Scientist: The target is an ArsR family transcriptional regulator from Actinomycetes.

Target sequence: MPHSDSESSDERNDSGTIRAADPTRVFAALSDDTRWRLLQRLGLSPASASGLAGEFTVSRQAIAKHLSILEDCGLVTSERVGREVRFSAAGSRLSAVGRTLEAVGSGWDRRLAAVKKAAERPR

Starting binder: SDIILDQIADTKEMIRNRPEPTPRERAYFERLDDLEFLHGIVRDDPEAQAGIQFVVIRIRVYLLAN

Colleague: All structures and binding changes here are predictions, not laboratory measurements.

Scientist: A48, in binder helix 3, grazes target W108 and L112. Does A48L damage the interface?

Colleague: No, it likely benefits binding and becomes the running best. Leucine reaches target V115, probably burying more hydrophobic surface.

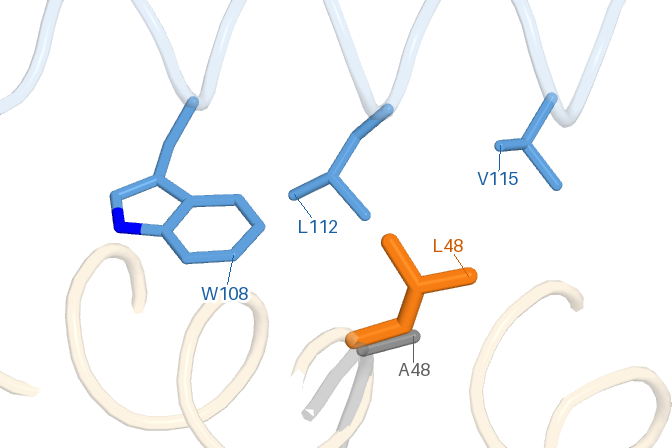
A48L beside target W108, L112 and V115, with the old side chain gray, the new orange and target residues blue. Each close-up shows one of several predicted models, with close polar atoms joined by dashes; the text follows the consensus of the predictions, so the two can differ.

Scientist: R31, in helix 2, forms a salt bridge with target D109, and helix 3's A65 touches target L94. Briefly: R31V/A65Q and binding?

Colleague: Predicted to impair it severely. No reliable bound arrangement emerges, so neither mutation can be singled out.

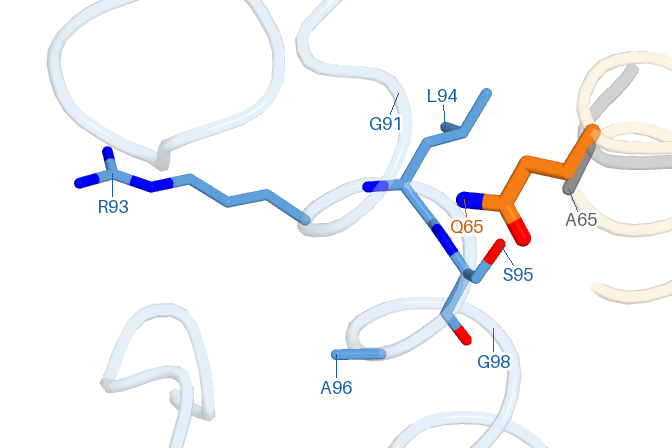
A65Q, laid onto the earlier design's pose, near target L94 and S95.

Scientist: In helix 3, Q53 touches target F27, and I57 meets F27, L30 and S31. Should Q53K/I57F keep, gain or lose binding?

Colleague: Likely lose it. Lysine retains F27, while phenylalanine trades S31 for target V26 and L101. Binder Q7 loses its hydrogen bond to S31's backbone, so the ring may be displacing its neighbours.

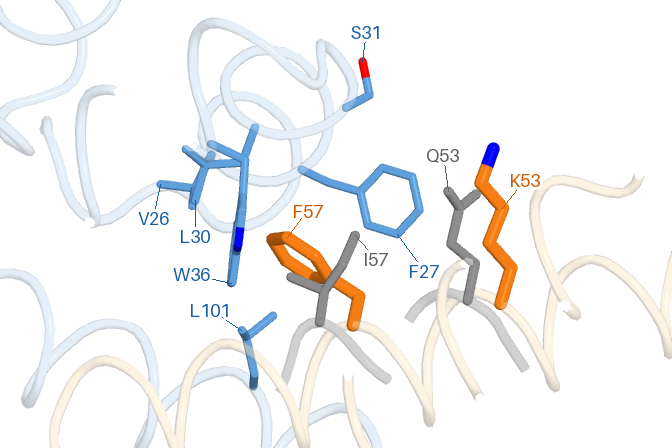
Q53K/I57F with target V26, F27, L30, S31 and L101.

Scientist: Helix 1's D10 pairs with target R37. In helix 3, G51 skims target W108 and L112, and V61 touches L94 and L101. Is D10E/G51L/V61F damaging?

Colleague: Yes, predicted binding suffers badly. Glutamate keeps R37 but approaches the like-charged target D33. Both larger hydrophobic residues add contacts, yet binder F54 and L64 lose some, suggesting crowding.

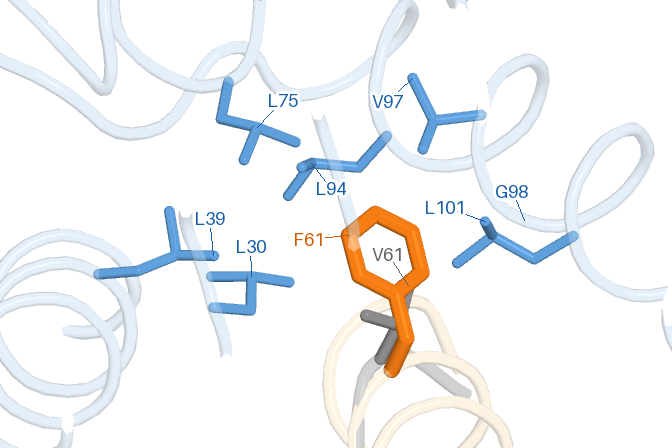
V61F among target L30, L75, L94, V97 and L101.

Scientist: Helix 2's F37 rests against target A119. F37Y and binding?

Colleague: No predicted effect, so it is not kept. Tyrosine only brushes target K116 and A119, its hydroxyl apparently adding little.

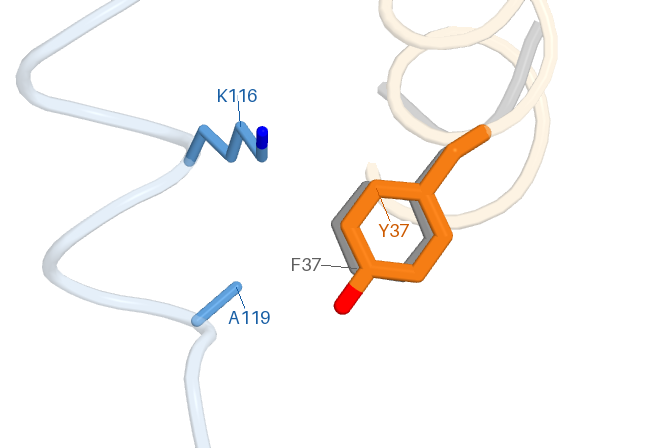
F37Y near target K116 and A119.

Scientist: Helix 2's L38 lies against target L112, V115 and K116, and helix 3's R60 against W36. What is expected of L38R/R60Q?

Colleague: A large likely loss. Glutamine keeps W36. Arginine hydrogen-bonds to L112's backbone, but it and binder L48 both lose V115. A charge may suit this hydrophobic patch poorly, though either mutation could be responsible.

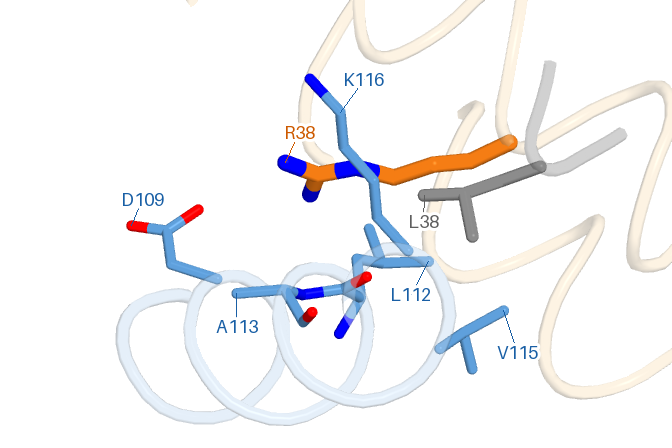
L38R beside target L112, V115 and K116.

Scientist: In helix 1, I3 has no steady contact and Q7 hydrogen-bonds to target S31's backbone. Does I3F/Q7M hurt?

Colleague: No, binding likely benefits, and this becomes the running best. Methionine has no steady partner, but phenylalanine covers S31, and binder Q53 now hydrogen-bonds to that serine. Together these may outweigh the lost bond.

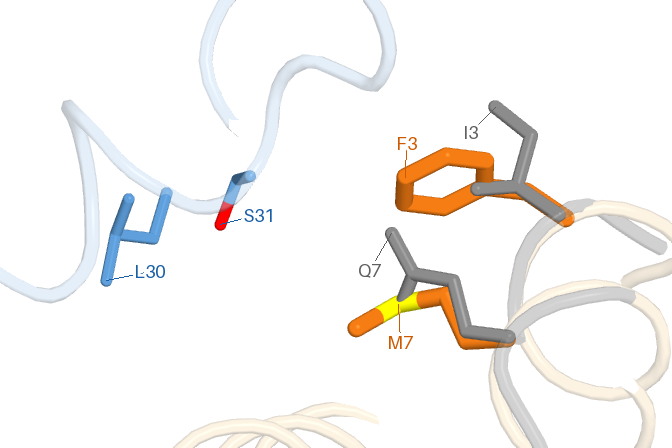
I3F/Q7M near target L30 and S31.

Scientist: Binder D10 still has its salt bridge to target R37. D10G and binding?

Colleague: Predicted to impair it. Glycine makes no lasting contact, so the cost probably comes from losing the charge pair, and perhaps from a floppier helix.

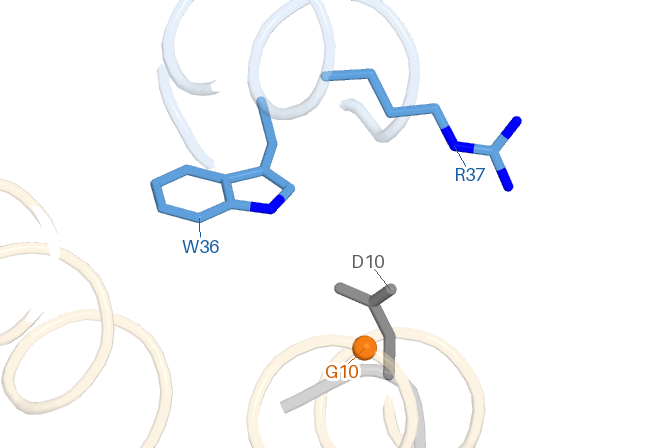
D10G near target W36 and R37.

Scientist: Binder G51 only skims target W108 and L112. Would G51A keep, gain or lose binding?

Colleague: Likely keep it. The methyl group nestles against both, but binder E47 loses W108, perhaps cancelling any gain. Glycine stays.

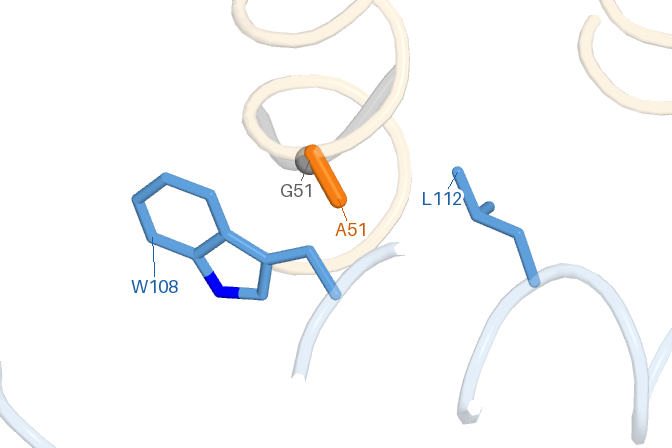
G51A against target W108 and L112.

Scientist: Binder I57 now touches target F27 and L30. Does I57L damage the interface?

Colleague: Yes, binding likely suffers. Leucine meets the same two residues, so the contacts don't explain it. With the phenylalanine mutant also worse, isoleucine's shape may matter.

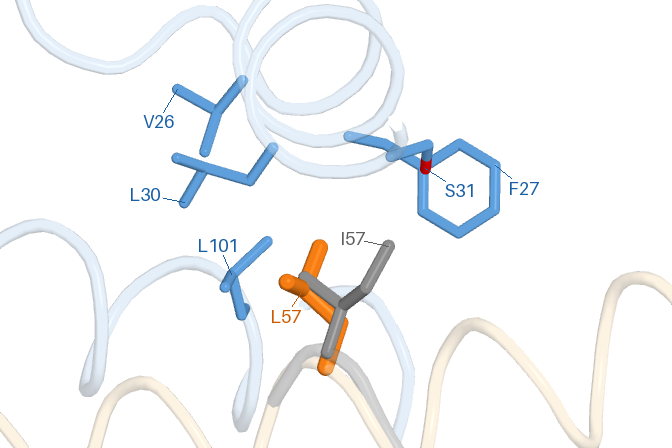
I57L beside target F27 and L30.

Scientist: In the running best, L48 touches target R111 and V61 touches target L101. Briefly: L48F/V61I?

Colleague: No predicted effect, so neither is kept. Phenylalanine spreads across target W108, R111, L112 and V115, and isoleucine shifts to L30 and L94. Binder F54 loses W108, possibly offsetting the added contact.

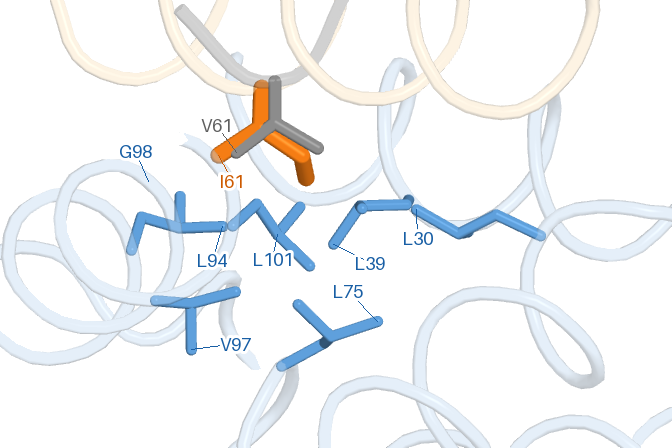
V61I among target L30, L94 and L101.

Scientist: Binder L38 meets target L112, V115 and K116, G51 grazes W108 and L112, and R60 touches W36 near the like-charged R37. How should L38I/G51S/R60K fare?

Colleague: It likely loses heavily. Isoleucine and lysine keep the old packing partners, and serine presses on W108 and L112 as binder E47 loses W108. Burying a hydroxyl might be costly, but the contacts explain little of so large a drop.

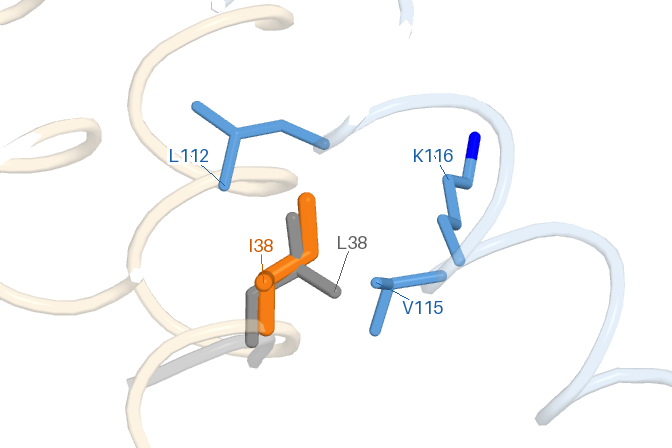
L38I against target L112, V115 and K116.

Scientist: Binder F37 still touches target A119. Does F37Y do harm now that F3 and M7 are present?

Colleague: No, binding likely holds, and phenylalanine stays. Tyrosine leans on target K116 instead, suggesting either ring serves.

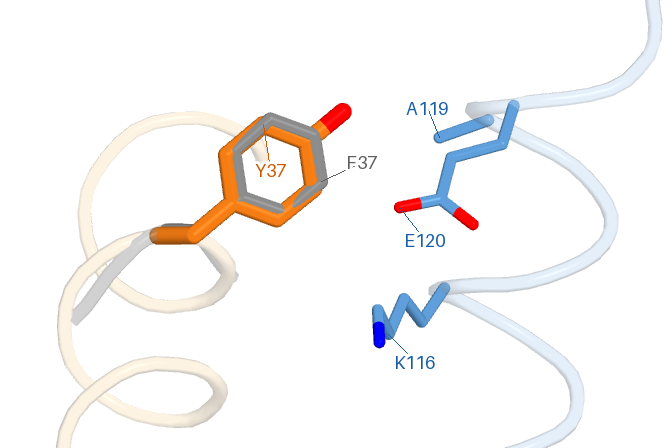
F37Y with target K116, A119 and E120.

Scientist: Binder V61 contacts target L101. V61L and binding?

Colleague: No predicted effect, so valine stays. Leucine swaps L101 for target L30, and this hydrophobic pocket seems to accept different aliphatic shapes.

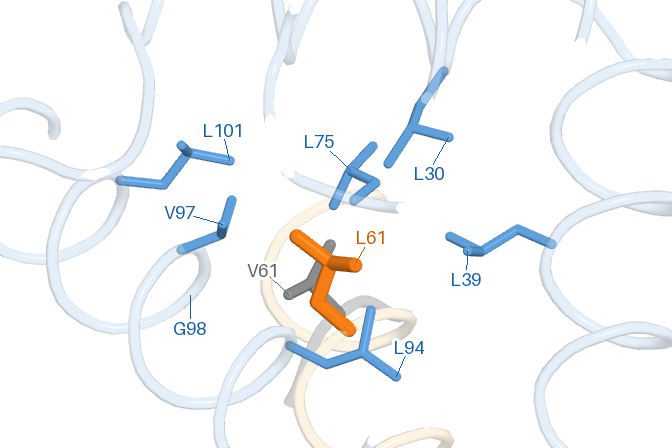
V61L among target L30, L94 and L101.

Scientist: Binder F37 touches target A119, while helix 3's R58 lies along target L101 and E102 and pairs with D109. Should F37Y/R58N keep, gain or lose binding?

Colleague: Likely keep it, and the running best stands. Tyrosine brushes K116 and A119. Asparagine gives up the salt bridge but touches L101 and hydrogen-bonds to its backbone, which may compensate.

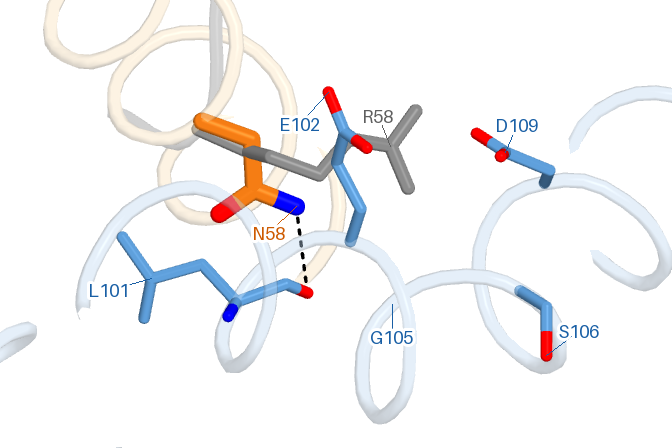
R58N near target L101, E102 and D109.

Scientist: Binder R31 pairs with target D109, L38 covers L112, V115 and K116, and A65 touches L94. Is R31E/L38V/A65V damaging?

Colleague: No, binding likely holds, though nothing is carried forward. Glutamate sits near the like-charged D109, V38 keeps V115 and K116, and V65 adds target S95. R31's salt bridge thus looks dispensable, casting suspicion on A65Q in the earlier mutant without proving it.

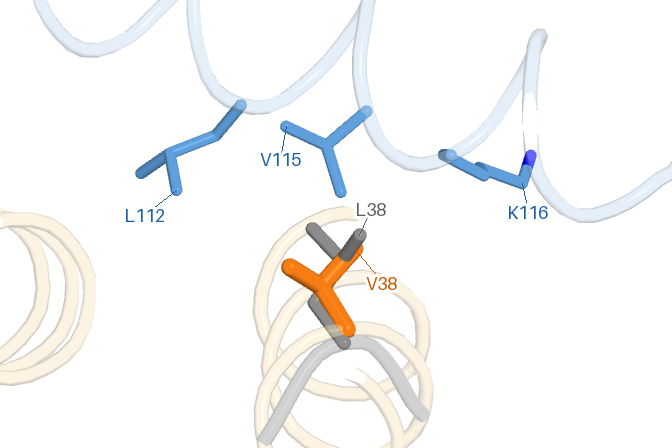
L38V beside target L112, V115 and K116.

Scientist: In helix 3, F54 touches target F27, L101, G105 and W108, V55 grazes W108, D109 and L112, and R60 meets W36 near R37. F54L/V55R/R60F and binding?

Colleague: Predicted to improve it, making this the running best. Leucine sits against target F27, V104 and G105. Arginine pairs with E102 and D109, hydrogen-bonds to G105's backbone and lies along W108, while binder R24 loses its bridge to E102 and R58 its bridge to D109. Phenylalanine covers target W36, L39 and Q40, and binder F3, M7 and D10 close around W36 as M14 leaves it. Better charge pairing and a better-buried tryptophan are plausible reasons, but the credit cannot be divided.

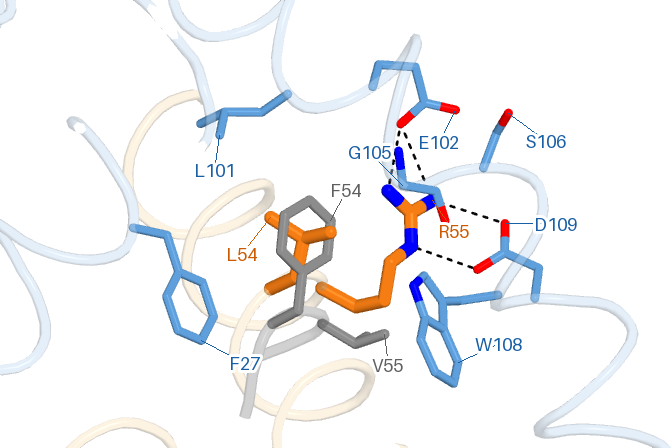
F54L/V55R with target F27, E102, G105, W108 and D109.

Scientist: Which design is best overall?

Colleague: That one, carrying I3F/Q7M/A48L/F54L/V55R/R60F. It has a confidently modelled interface and is predicted to bind far better than the start.

Final binder: SDFILDMIADTKEMIRNRPEPTPRERAYFERLDDLEFLHGIVRDDPELQAGIQLRVIRIFVYLLAN

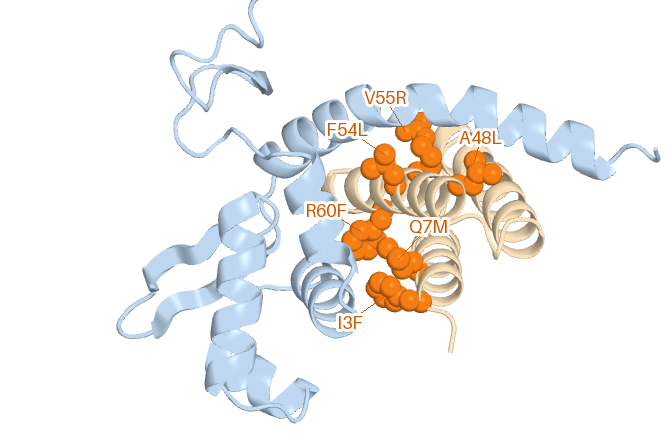
The final complex, target pale blue and binder pale orange, with side chains that differ from the start as orange spheres.

Scientist: What does this target want from a binder?

Colleague: The predictions favor a largely hydrophobic helix 3, with L54, isoleucine specifically at 57, an aliphatic residue at 61, and L64 lining the surface formed by target F27, L30, L39, L94 and L101. Binder L38, L48 and I52 cover the patch around target W108, L112 and V115, and F3, M7 and F60 surround target W36.

Around that core they favor complementary charges: binder D10 against target R37, D34 against K116, and R55 against E102 and D109. Binder positions 31, 37 and 58 look more forgiving.

They disfavor removing D10's side chain or replacing I57. Glutamine at 65, arginine or isoleucine at 38, leucine or serine at 51, glutamine or lysine at 60 and phenylalanine at 61 also deserve caution, though each appears only alongside other mutations.